# Nanobody recognition of a Micrococcales helix-turn-helix protein

The target was a helix-turn-helix protein from Micrococcales.

Target sequence: MARSRVSDADREFGQHLGEYLRDVRTSAKLSAQQVAEASSLSIDTVRSIETGRIKAPSFFTVAHIASALGLGLDQIRDAIEVRQAGRRS

Starting nanobody, numbered sequentially along the chain: QVQLVESGGGLVQAGASLRLSCAASGSISSIGRLAMGWYRQAPGKQRELVAAINAVTGLINYADSVKGRFTISRDRAKNMVYLQMNSLKPEDTAVYYCNFSGVSPGRIYESWGQGTQVTVSS

The predicted pose of the binder on its target:
Amino acid sequence: MARSRVSDADREFGQHLGEYLRDVRTSAKLSAQQVAEASSLSIDTVRSIETGRIKAPSFFTVAHIASALGLGLDQIRDAIEVRQAGRRS
Amino acid sequence: QVQLVESGGGLVQAGASLRLSCAASGSISSIGRLAMGWYRQAPGKQRELVAAINAVTGLINYADSVKGRFTISRDRAKNMVYLQMNSLKPEDTAVYYCNFSGVSPGRIYESWGQGTQVTVSS
Repeated sequence: MARSRVSDADREFGQHLGEYLRDVRTSAKLSAQQVAEASSLSIDTVRSIETGRIKAPSFFTVAHIASALGLGLDQIRDAIEVRQAGRRS
Repeated sequence: QVQLVESGGGLVQAGASLRLSCAASGSISSIGRLAMGWYRQAPGKQRELVAAINAVTGLINYADSVKGRFTISRDRAKNMVYLQMNSLKPEDTAVYYCNFSGVSPGRIYESWGQGTQVTVSS
């Protein structure tokens, strides 16, 4: 019964995370391959996170991508919270 | 706010070289730097990426049309980016714009210079 609400929240979080990471990567003028190499991840993993296919990537996976992009984890959390709340900064 | 000032454009003959410079100033310390680079726009065409350098990794990307002829470089301490343009061709004629990308909480910023004209005659 409550599982579908948790699943919907996880799906929404994963989409916002992926969209933000892709936006930062493209603004940083990096290809998905370059981020994959810099974060020691497969290109398929990077792409799956960016599209939201991986709804809840591990902390270590997100931390590696964040490091490759020069992002603090607090910046990522803040960006996702803004996107989830519909707020404008 | 980040301000960008380009210099080094001009009129040259095909085969010649030019070096463009871009200085970034302003509120850079409050913005996480993502990339700096060069775009160009010829009359009637869309602005296109020429070369960019990532601020974190130092990785560089070039448009295929300029690979082997153009070299982007930077001076991180002075917030400068340069474009060395060798073996210039008439099709390189365009306004060249410096570009800066940065990030702050919740926002991605982009800044553009005023542009500098490069004209290559045959």

All structures and binding effects described here, however plausible, were computed rather than measured.

## CDR3 and the surroundings of target K29

The first mutant, V103A+I108P, altered two CDR3 residues: V103, which rested against target L71, and I108, which lay on target D23 and V24. It ranked far worse than the starting sequence, and no reliable bound structure emerged. Lost hydrophobic surface or a loop distorted by proline could have been responsible, but the edits were not separated.

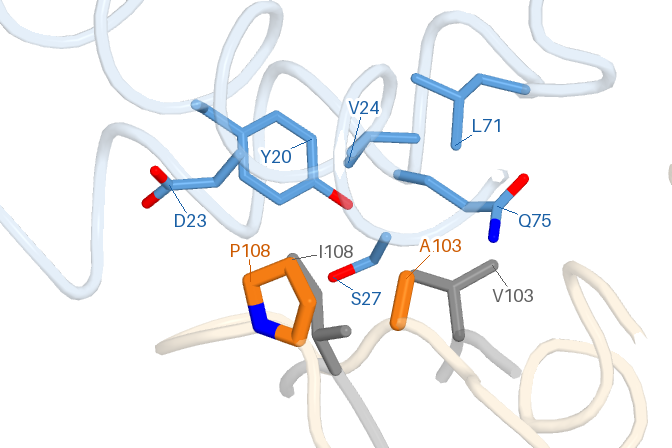
V103A+I108P near target D23, V24 and L71, with old side chains gray, new ones orange and target residues blue. Each close-up shows one of several predicted models, with close polar atoms joined by dashes; the discussion ignores those that don't recur across predictions.

In N61S+N99L, the CDR2 residue N61 had hydrogen-bonded to target Q34 and the backbone of target K29, while N99 of CDR3 only grazed that lysine. The calculation strongly disfavored the pair and could not place the binder with confidence. Serine may have been too short to bridge both partners, although the leucine could also have contributed.

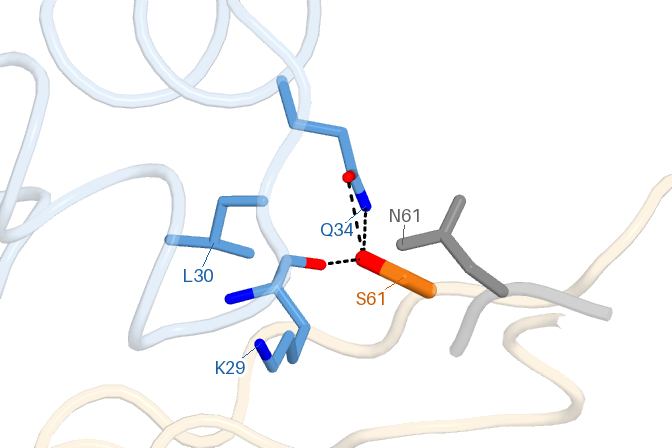
N61S beside target K29, L30 and Q34.

V56R replaced a CDR2 valine that leaned on target L69 and G70, where a helix gave way to a loop. The edit was predicted to diminish binding. Arginine stayed against target G70 and hydrogen-bonded to the backbone of target S67, but left L69, and binder V103 parted from target L71. The polar contact apparently did not repay the lost hydrophobic packing.

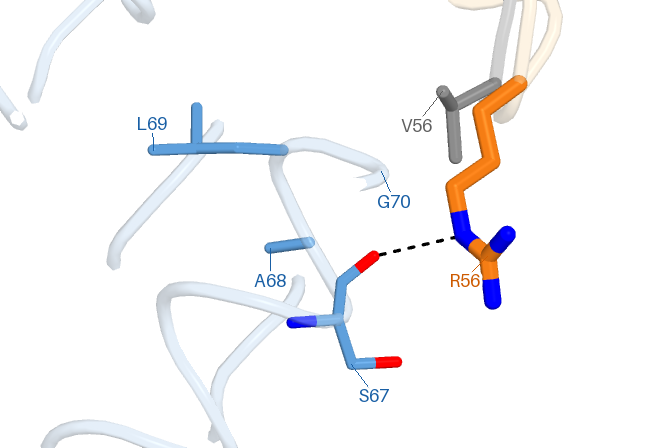
V56R beside target S67, L69 and G70.

A35L enlarged a CDR1 alanine that sat against target A28 and K29. This mutant was expected to be a much weaker binder. It gave no dependable complex, which suggested that there was room for a methyl group here but not for leucine.

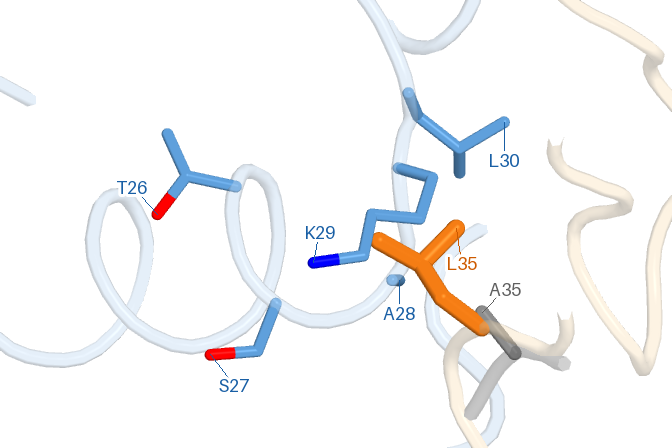
A35L laid onto the earlier design's pose, near target S27, A28 and K29.

## The edge around target G70 and Q75

I28L+G106A combined a CDR1 position that had no lasting target contact with a CDR3 glycine that brushed target A79. The mutant ranked better and became the parent sequence. A106 settled against target A79 and the backbone of binder P105 gained a hydrogen bond to target Q75, though binder V103 drew away from target L71. The added methyl plausibly supplied packing and steadied the loop, but an indirect contribution from I28L could not be excluded.

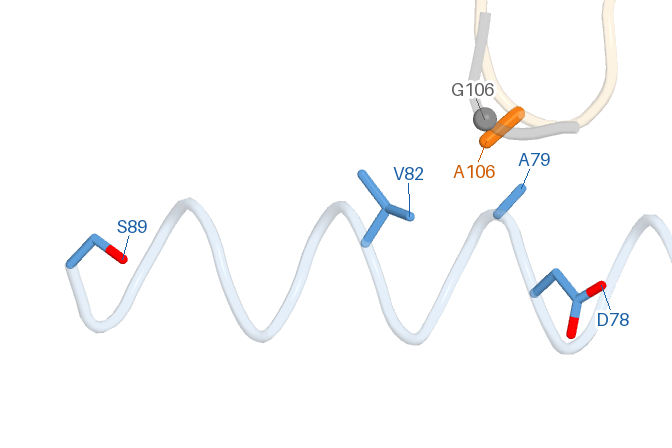
G106A near target D78, A79 and V82.

V56I added one carbon to the valine lying against target L69 and G70. The calculation disfavored it relative to the new parent sequence. Isoleucine retained only G70, and the bond between binder P105 and target Q75 disappeared. As with arginine, the loss of target L69 suggested a poorer fit, this time despite conserved hydrophobic character.

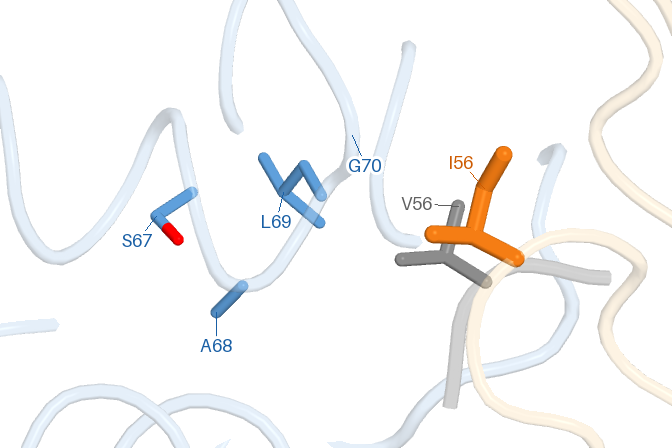
V56I beside target L69 and G70.

V103I made the same substitution in CDR3, where the valine now only skimmed target Y20, L71 and Q75. It was predicted to boost binding and was carried forward. Isoleucine also reached target V24, though all its contacts stayed light. It may have filled the space among these largely hydrophobic neighbors more fully.

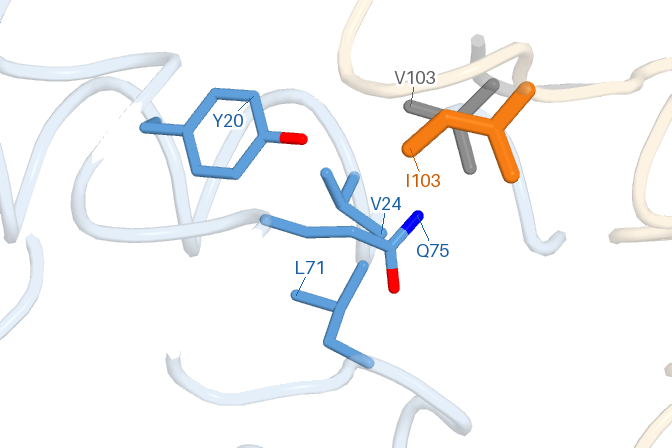
V103I among target Y20, V24, L71 and Q75.

G32H gave a side chain to a CDR1 glycine with no persistent target contact. The mutant ranked worse. Histidine formed a hydrogen bond to the backbone of target G70, while the backbone bonds from binder P105 to target Q75 and from binder A106 to target Y20 were lost. The new contact seemed to come at the expense of CDR3.

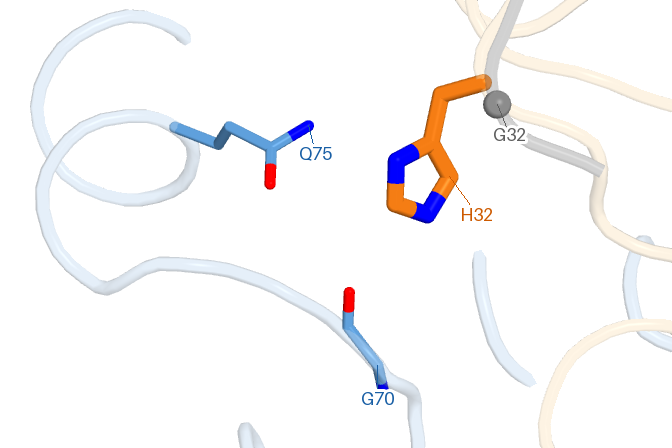
G32H near target G70 and Q75.

## The CDR2 face and the CDR3 tip

A55S+V56Y changed adjacent CDR2 residues, the alanine making no regular target contact and the valine touching target L69 and G70. Predicted binding was essentially unchanged, and the parent sequence was retained. Serine remained uninvolved and tyrosine kept both of the valine's partners, although binder L34 slipped off target V24. Bulk at position 56 appeared tolerable as long as target L69 stayed in contact.

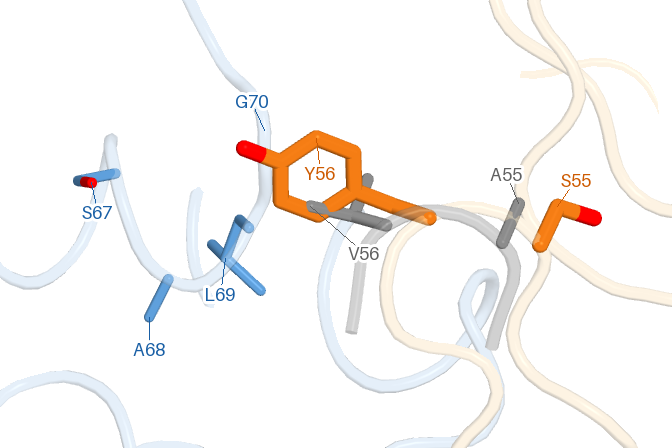
A55S+V56Y near target S67, L69 and G70.

I60P placed proline at a CDR2 position that had only glancing contact with target Q34. A weaker binder was expected from this edit. That faint contact persisted, but binder V56 lost target G70, binder L59 lost target L30, and the salt bridge from binder E110 to target K29 broke. Proline restricts the backbone and lacks an amide hydrogen, so it probably disturbed the structure that positioned these residues.

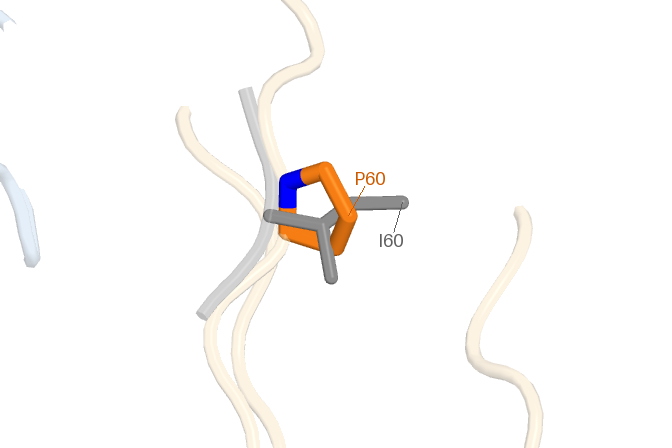
I60P, with no target residue close enough to be drawn.

N54L+I108L replaced a CDR2 asparagine that hydrogen-bonded to the backbone of target A28 and touched L30, along with the CDR3 isoleucine covering target D23, V24 and S27. The combination was disfavored by the calculation. Binder L108 kept the same partners, whereas L54 met target A28, L30 and L69 without the hydrogen bond. Packing shifted elsewhere, and target K29 lost both its hydrogen bond with binder Y39 and its contact with binder A35. Added nonpolar contact seemed a poor substitute for these polar bonds, though neither edit was tested alone.

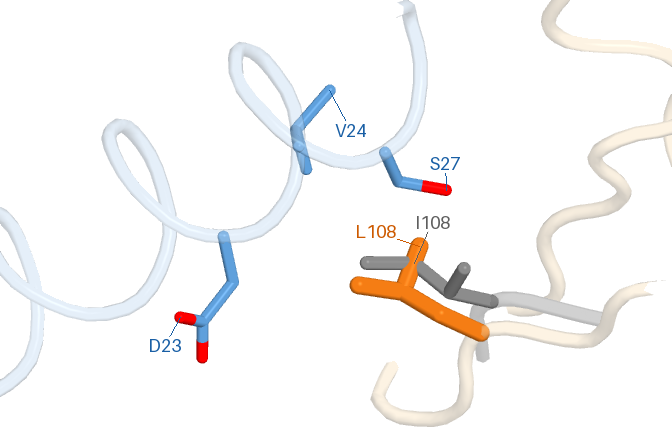
I108L against target D23, V24 and S27.

In L59I+A106P, the leucine had rested on target L30 and Q34, and the alanine had touched target A79 while its backbone bonded to target Y20. The mutant ranked level with the parent sequence and was not adopted. Binder I59 preserved the leucine's contacts, and P106 spread across target A79 and V82, but the CDR3 backbone bonds to target Y20 and Q75 were absent. Closer packing around the loop may have offset their loss.

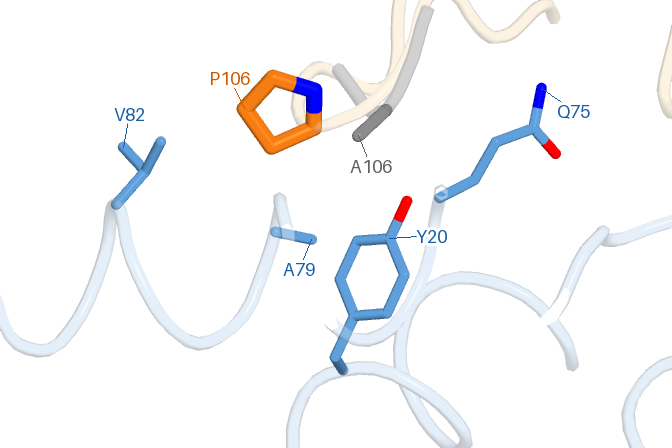
A106P near target Y20, Q75, A79 and V82.

S101N+P105I involved two hydrogen-bonding CDR3 residues: serine bonded to the backbone of target S27, and the proline's own backbone bonded to target Q75. Together the edits were predicted to diminish binding. Asparagine kept the serine's bond, while I105 switched its backbone bond to target Y20 and leaned on target D78. Binder A106 lost its bond to Y20, and binder E110 its salt bridge to target K29. Removing the proline may have let the loop rearrange, although the larger residue at 101 could also have displaced it.

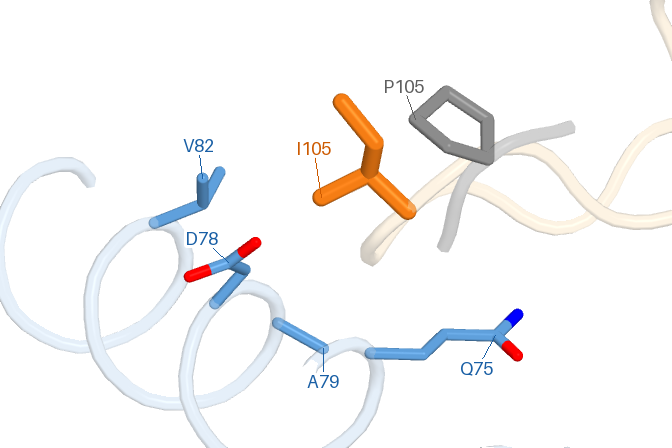
P105I near target Q75, D78, A79 and V82.

## CDR1 and its CDR2 neighbors

G32H+R33E changed two CDR1 residues, neither in sustained contact with the target. The calculation favored this mutant, which became the parent sequence. Neither new residue engaged the target steadily, so the contacts did not explain the gain. Because G32H alone had ranked worse in the same background, R33E made the difference, perhaps through charge or loop conformation. Whether it would have helped without the histidine remained unknown.

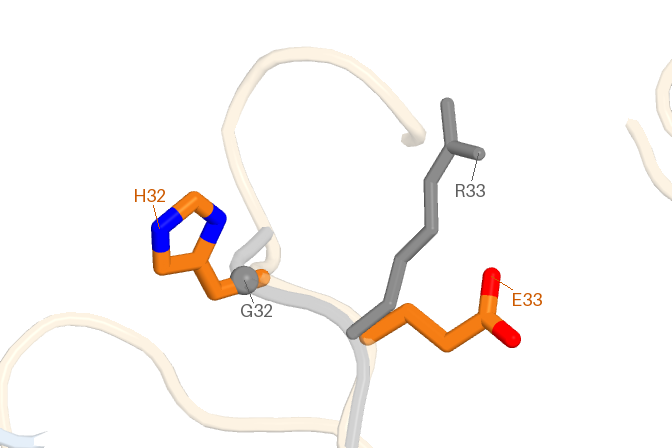
G32H+R33E, with no target residue near enough to be drawn.

A35T+L59F enlarged both the alanine next to target A28 and K29 and the leucine lying over target L30 and Q34. The mutant ranked far worse, and no credible binding arrangement was found. Crowding by the branched threonine would agree with the A35L result, but phenylalanine might have added to the problem.

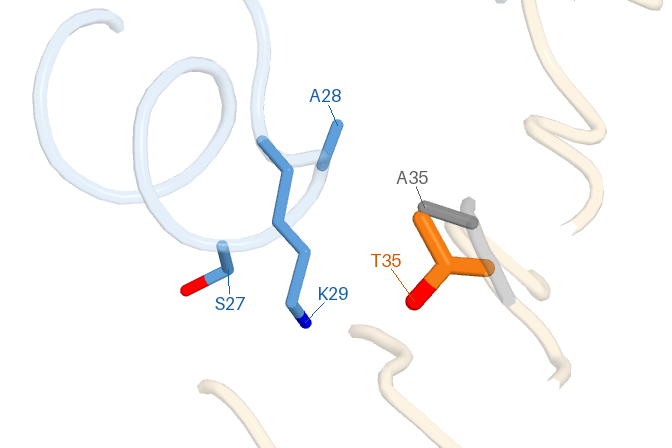
A35T beside target S27, A28 and K29.

A35T+I103T paired the same alanine edit with a smaller, more polar replacement for the isoleucine that lightly touched target Y20, V24, L71 and Q75. Binding was predicted to diminish sharply, again without a trustworthy complex. Reduced hydrophobicity at 103 may have mattered, but every mutant that enlarged binder A35 had fared this way, pointing to a tight space there.

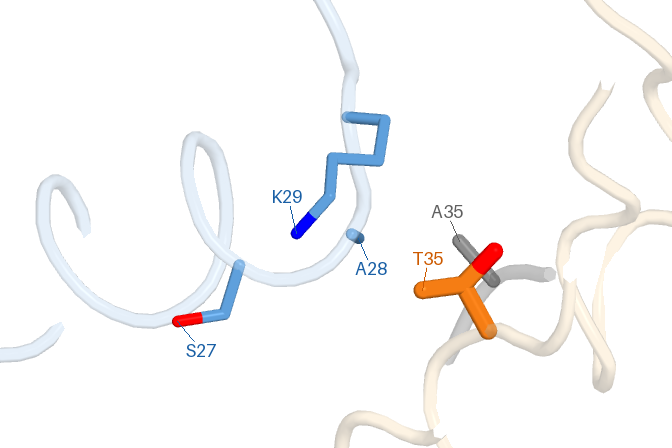
A35T and the neighboring target residues S27, A28 and K29.

V56Y, now on its own, replaced the valine adjoining target L69 and G70. It was neither favored nor disfavored, and valine stayed. Tyrosine again held both partners. Binder A106 gained contact with target Q75, while binder L34 left target V24 and binder E110 lost its salt bridge, suggesting that this bridge was not decisive by itself.

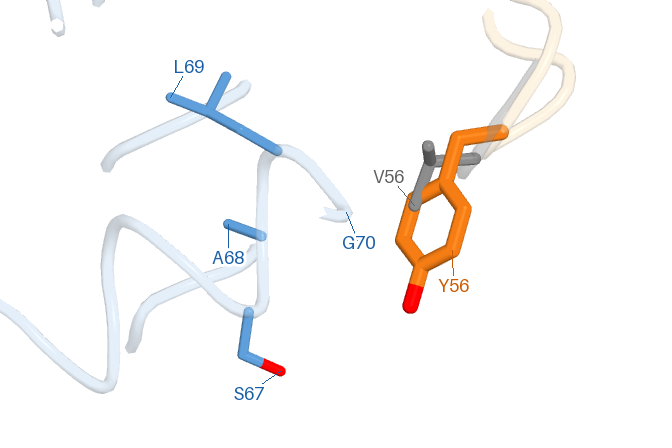
V56Y beside target S67, L69 and G70.

## The interface as a whole

The best design carried I28L+G32H+R33E+V103I+G106A. It ranked far better than the starting nanobody, and its interface was predicted with confidence.

Final sequence: QVQLVESGGGLVQAGASLRLSCAASGSLSSIHELAMGWYRQAPGKQRELVAAINAVTGLINYADSVKGRFTISRDRAKNMVYLQMNSLKPEDTAVYYCNFSGISPARIYESWGQGTQVTVSS

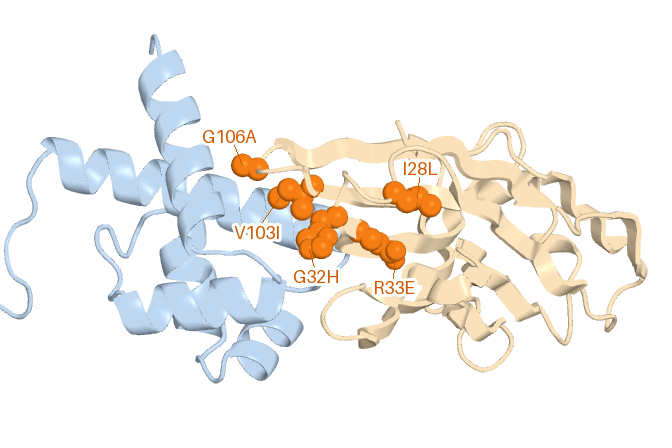
The final complex, with the target pale blue, the binder pale orange and side chains that differ from the start as orange spheres.

The predictions favored a binder that closely surrounded target A28, K29 and L30. This meant a small alanine at binder position 35 and hydrogen-bonding side chains at Y39, N54 and N61, supported by A52 and the charge of E110. Along the adjoining helix, binder S101 bonded to the backbone of target S27, while the aliphatic L34 and I108 covered target V24.

At the edges, the calculation preferred valine or tyrosine at binder position 56 against target L69, an aliphatic residue at 59, and isoleucine over valine at 103. Binder P105 and A106 offered backbone bonds to target Q75 and Y20, and histidine at 32 was favored only alongside glutamate at 33. The predictions argued against enlarging binder A35, putting proline at 60, and placing arginine or isoleucine at 56. On the less direct evidence of paired edits, they also discouraged proline at 108 and the replacement of N54, N61 or P105.